Designing a minibinder against archease

A tyrosine in a loop of the protein archease offers a binder both an aromatic ring to lean against and backbone groups for hydrogen bonding. It belongs to the site covered here by a two-helix minibinder of 65 residues. All structures and binding outcomes below come from computation, and none was measured at the bench.

Target sequence: MEPFRVLEHTADVGFEAFGSTREEVFANAARALMNIIVDLDSVDPATDVPVQAEGSGPSDLLVNWLSEILYLFDADGWVFSQLDVRNLTDHAISAVARGEKFDPARHQVNLLVKAVTYHQLALEKTADGWRAQVYVDI

Starting binder: REEEIIYKIKKILEELLESFIKNVEYYFEYYKENGGPSPDDLEGFLRRSIKRLLKRFFREVKEIL

Structure prediction before any mutation:
């Protein structure tokens, strides 16, 4: 089973991400976001980029974490296929993202994402771990 | 032509602003059950959102030049 799946909506795109730990679900949510933008399988984890975010609580932190990943794509053309979460509290995340600069010869944009949103945002403990639900605006 | 470019710039900005405002509404709805965001949290959210809007705007304008 994939660590995430895309949720379909006529006006927006959403996904669910899963993990046995909060670190894993944050990593898989970032991979799900990246897979909306490019084919995740086309991205070589060649270069390490440190990524950090803060939030007022766990769900706000998730939005800010994903928004920082999106910002790195929009501002500097980074695409990532691996996320190594090094530290995670209720208010902060520190990670190493692994990927490369976007190359139109090797990567195709699937969808451009305008924003990570608070629409139907969820981050919940489950029997088997954690579940995140995130909608993005395209 | 200049008129076509100006029109496309306008459309890009309108769509990004619409997306921005929609997410402000989602942000307040999400925090309604928690008593709302603090002034510092709201400022942080707005600053990050505008920063992203500007980066997206320049990227999209670059694609039409």

That tyrosine is the target's Y118. In the starting model, binder residues Y26, Y27, Y30 and F45 gather around it, while the binder's second helix lays arginines and lysines along a target helix bearing N64, S67, Y71 and D74. Each candidate is made from, and compared with, the best design so far, called the reference.

Does R1G with E15D reduce binding to the target? Prediction: no, it increases it. Binder position 1 has no lasting target contact either way. On the first helix, the shorter D15 keeps the salt bridge to target K114, while binder K22 loses its bridge to target D12. These contacts do not explain the gain, and neither mutation can be credited alone. Both enter the reference.

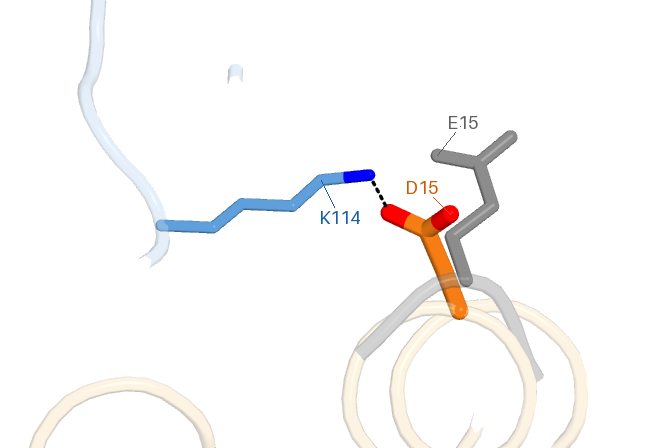
E15D beside target K114, with the old side chain gray, the new one orange and the target's residues blue. The close-ups each come from a single predicted structure, whose polar contacts are dashed; the description keeps to bonds found in a majority of the models.

How does E25K rate as a change to binding? Prediction: neutral, most likely. Neither side chain at this first-helix position steadily touches the target, which probably explains why reversing the charge is tolerated. The reference keeps E25.

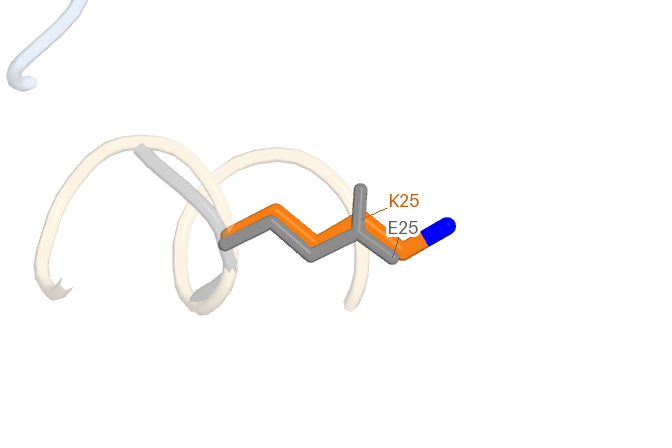
E25K, with no target residue near enough to draw.

Does N23L with Y30H raise, lower or preserve binding? Prediction: it lowers it. On the first helix, N23 hydrogen-bonds to the backbone of target V116 and Y118. Leucine rests against this stretch but has no polar side chain to make those bonds. H30 still touches target Y118 and L121 but loses the tyrosine's hydrogen bond to target S59. Either loss could matter, and neither mutation is kept.

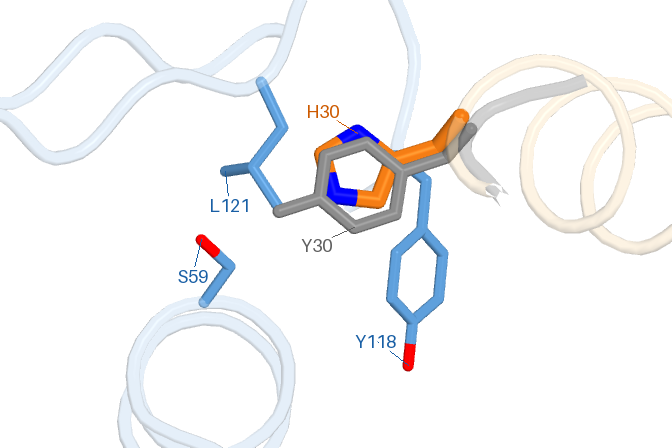
Y30H with target S59, Y118 and L121.

Does R52E with R56E make the binder stick better? Prediction: no, it makes binding worse. These second-helix arginines hydrogen-bond to the target backbone, R52 at S67 and R56 at V113. The candidate cannot be placed reliably, so its contacts are unknown. Two new negative charges plausibly suit the neighborhood of target E68 and D74 poorly. The reference stands.

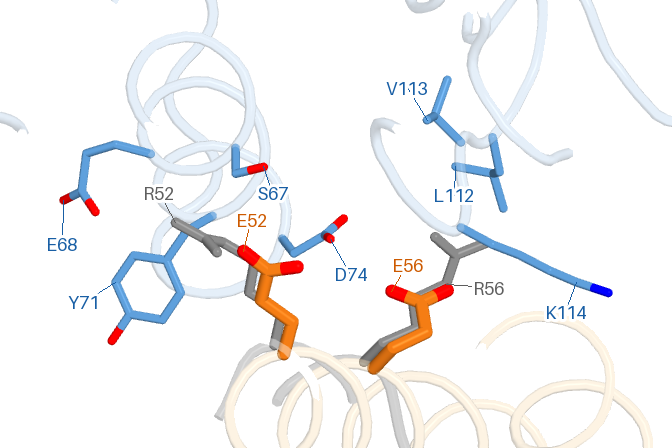
R52E and R56E with target residues including S67, E68, D74 and V113.

Can I order Y27T with R52D without worrying about losing binding? Prediction: no, binding likely drops sharply. In the reference, binder Y27 lies against target Y118 and binder R52 against target S67. No dependable complex emerges for the candidate. Removing a ring and adding an acid near an acidic helix may both contribute, and the pair is set aside.

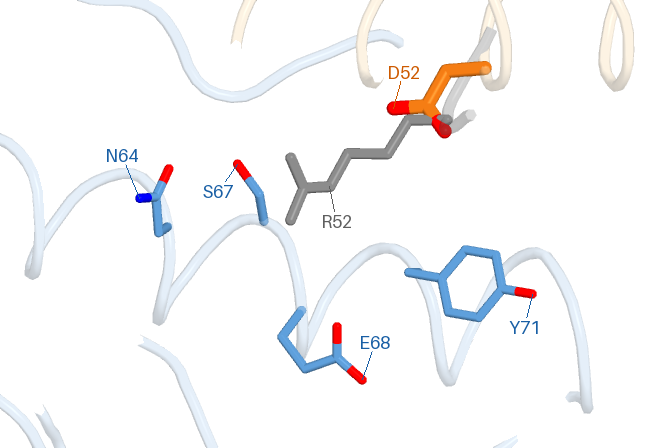
R52D with target N64, S67, E68 and Y71.

Could you tell me whether Y27F improves affinity? Prediction: no, affinity drops. Phenylalanine keeps the contact with target Y118, and binder D41 gains a hydrogen bond to target S56. Only a hydroxyl is removed, so that group seems useful, though the contacts do not show why. Y27 stays.

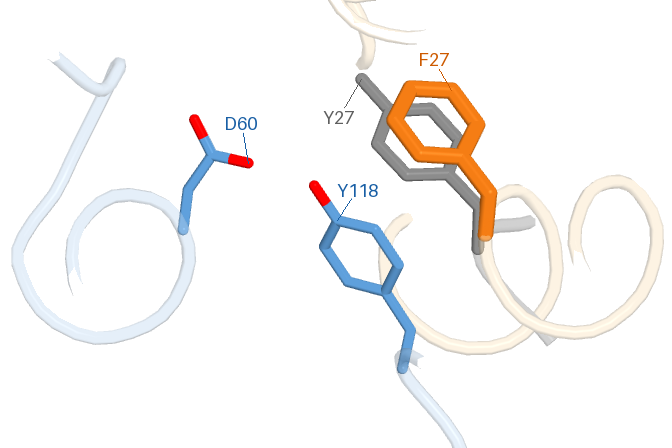
Y27F with target D60 and Y118.

Does Y27R reduce binding? Prediction: yes, it reduces it. Arginine still lies against target Y118, adds a hydrogen bond to it and forms a salt bridge with target D60. However, binder D41 now sits close to that same acid. This repulsion, or the missing tyrosine side chain, may outweigh the new bonds. The reference is unchanged.

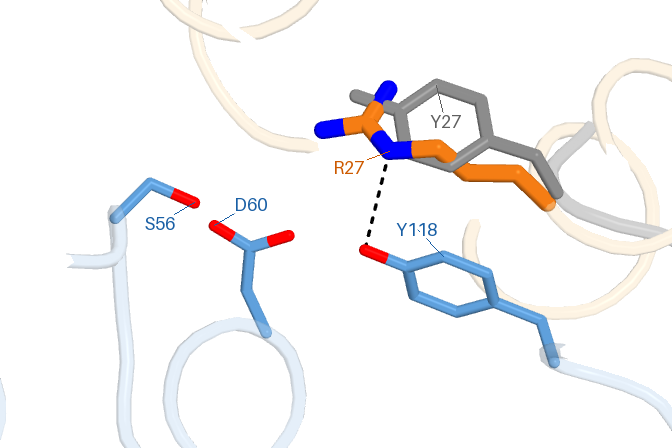
Y27R with target S56, D60 and Y118.

How does D15N with Y30A rate? Prediction: harmful, most likely. Asparagine removes the charge that pairs with target K114, and alanine removes the side chain that spans target S59, Y118 and L121. The candidate's placement is too uncertain to read new contacts, and either mutation could be responsible. Neither is kept.

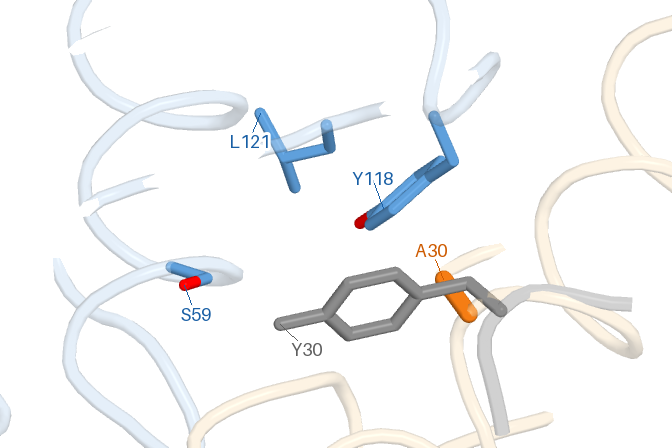
Y30A with target S59, Y118 and L121.

Does F45I raise, lower or preserve binding? Prediction: it lowers it greatly. F45 reaches from the binder's second helix to target Y118, and with isoleucine there is no trustworthy bound arrangement. A flat aromatic ring probably fits against the target tyrosine better than a branched aliphatic chain does. F45 stays.

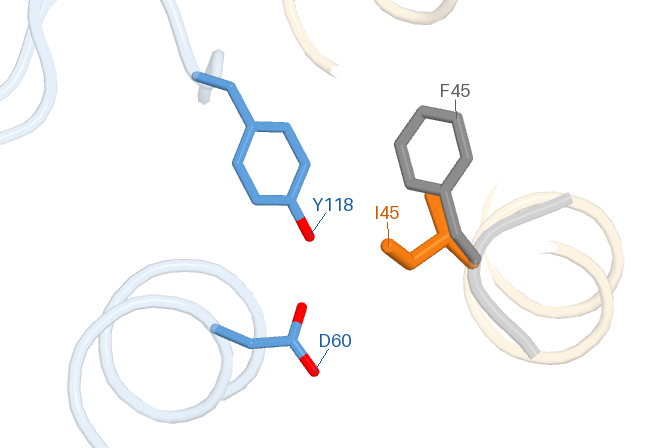
F45I with target D60 and Y118.

In your view, does Y26T make the binder stick better? Prediction: no, binding gets worse. Binder Y26 covers target T117, Y118 and H119. Threonine gains a hydrogen bond to the Y118 backbone but no longer touches T117. One turn away, binder N23 also loses T117 and its bonds to the target backbone, which suggests that the large ring helps hold its neighbor in place. The reference keeps Y26.

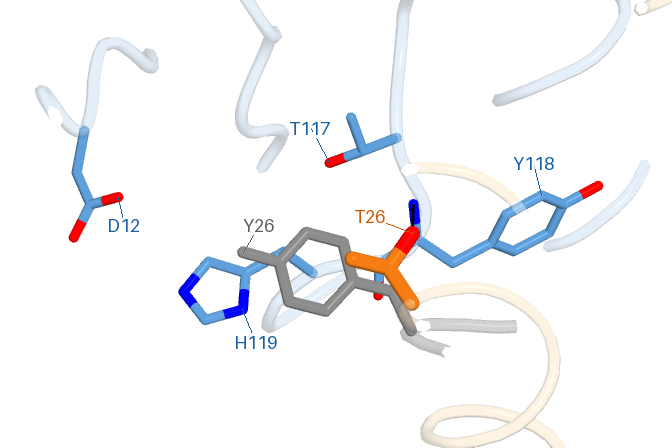
Y26T with target D12, T117, Y118 and H119.

Can I order S19T with F45I and expect to keep binding? Prediction: no, binding likely falls a long way. On the first helix, S19 touches target K114 and hydrogen-bonds to target D137, while binder F45 meets target Y118. The candidate has no reliable position on the target. F45I alone already gives a large predicted loss, so this says little about S19T. Both are discarded.

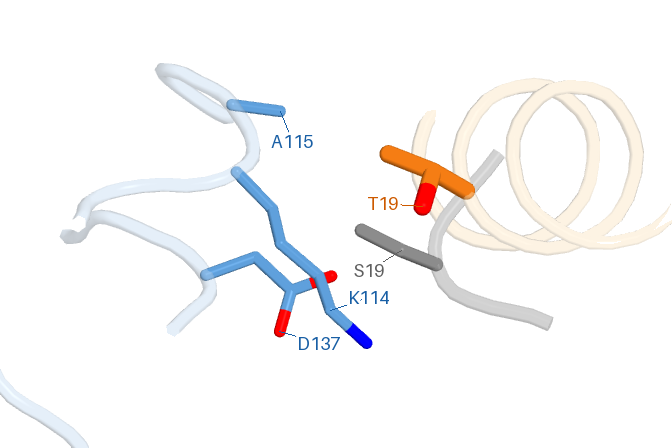
S19T with target K114, A115 and D137.

Would you say F45V improves affinity? Prediction: no, affinity drops. Valine still touches target Y118, but binder Y30 loses its contact with that residue, so the phenylalanine may help organize the aromatic cluster. The contacts do not explain why valine costs less than isoleucine. F45 remains in the reference.

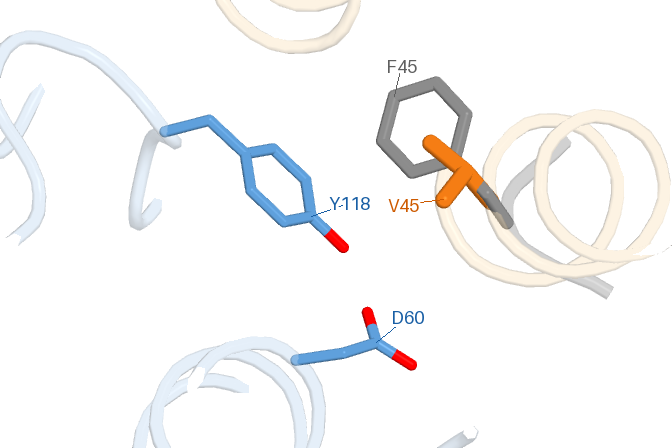
F45V with target D60 and Y118.

Does Y26Q with Y27H reduce binding? Prediction: yes, by a large margin. Both binder tyrosines lie against target Y118, and Y26 also covers target T117 and H119. The smaller, more polar replacements give no convincing complex, plausibly because they cover this loop less well. Their separate effects are unknown, and neither is kept.

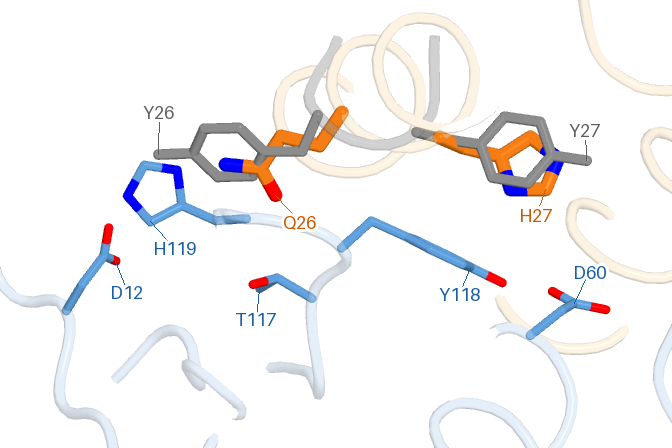
Y26Q and Y27H with target residues including T117, Y118 and H119.

How does K55A rate? Prediction: strongly beneficial, most likely. On the second helix, K55 rests against target Y71 and A75. Alanine keeps both contacts and adds target D74. Nearby, binder K51 gains a salt bridge to target E68, binder R52 meets target Y71 and binder R56 meets target L112, although binder R48 loses its bridge to target D60. A methyl group in place of a long charged chain may let the helices settle closer. K55A joins the reference.

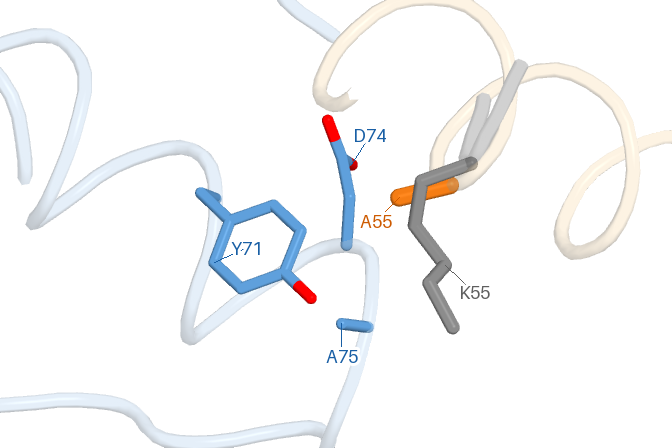
K55A with target Y71, D74 and A75.

Does R56Q with R59N raise, lower or preserve binding? Prediction: it lowers it. Q56 hydrogen-bonds to target D74 and the backbone of V113 and K114, but lacks the arginine's contact with target L112. N59 bonds to the D74 backbone, whereas R59 lies against target F73 and D74. The new bonds apparently do not replace the reach or positive charge of the arginines, though the two mutations cannot be separated. The reference keeps both arginines.

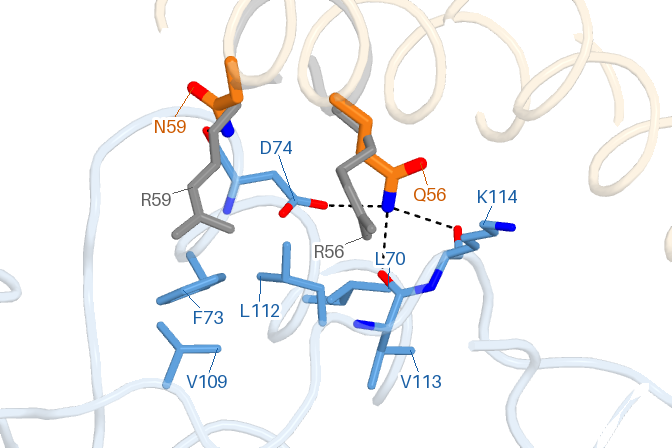
R56Q and R59N with target residues including F73, D74, L112, V113 and K114.

Does R52N make the binder stick better? Prediction: yes, it improves binding. Binder R52 leans on target S67 and Y71, and asparagine trades that packing for a hydrogen bond to the S67 backbone. Binder R56 meanwhile loses its bond to the backbone of target V113. A short, neutral amide may suit this spot because it bonds without bringing negative charge toward the target's acids. R52N is carried forward.

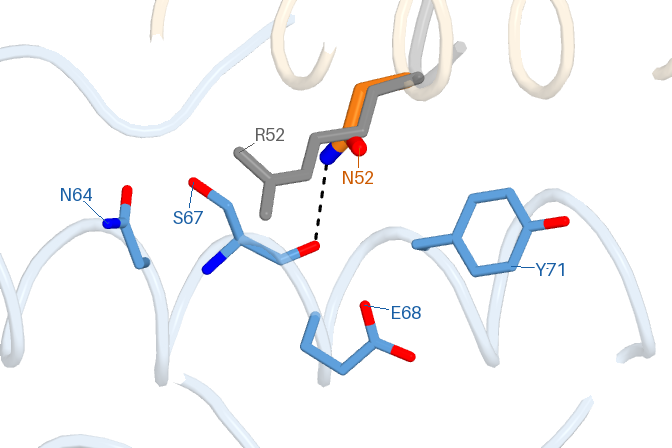
R52N with target N64, S67, E68 and Y71.

Can I order E2R with K62R without risking binding? Prediction: yes, binding should hold steady. These positions lie near the binder's two ends and make no lasting target contact before or after. Binder R56 regains its bond to the backbone of target V113, with no evident benefit. The reference stays as it is.

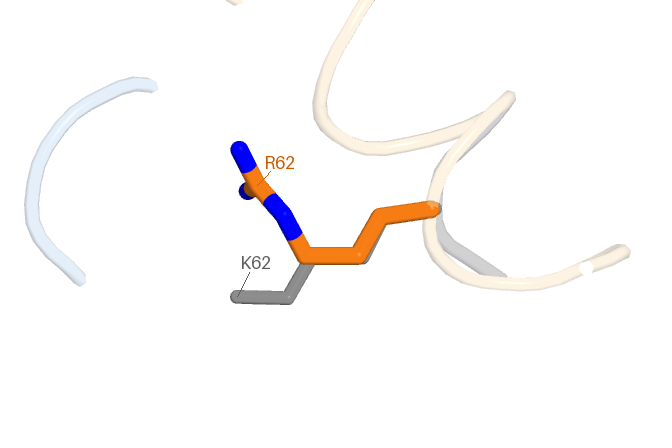
K62R, with no target residue near enough to draw.

The best design overall carries R1G, E15D, R52N and K55A. It is predicted to bind far better than the starting binder, and its interface is modelled with confidence.

Final binder: GEEEIIYKIKKILEDLLESFIKNVEYYFEYYKENGGPSPDDLEGFLRRSIKNLLARFFREVKEIL

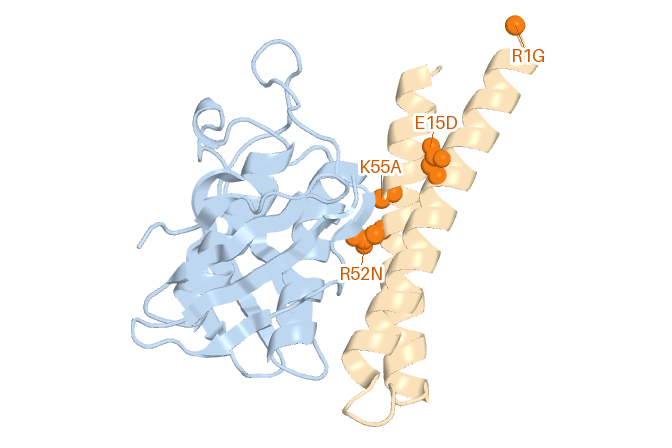
The final complex, with the target pale blue, the binder pale orange and the side chains that differ from the start as orange spheres.

The predictions favor a binder that surrounds target Y118 with aromatic rings: tyrosines at 26 and 27 and phenylalanine at 45, each supported by single mutations. They also favor tyrosine at binder position 30 and a backbone-bonding asparagine at 23, though that evidence comes from paired mutations. Binder S19 and K22 supply polar partners for target D137 in the final model.

Against the target helix, the predictions favor a small alanine at binder position 55, a short neutral amide at 52 and, judged as a pair, long arginines at 56 and 59 near target D74. They argue against trading the rings for smaller or charged side chains, against removing the hydroxyl of binder Y27 and, less directly, against acids at 52 and 56. The mutations tried away from the interface at binder positions 2, 25 and 62 make little predicted difference.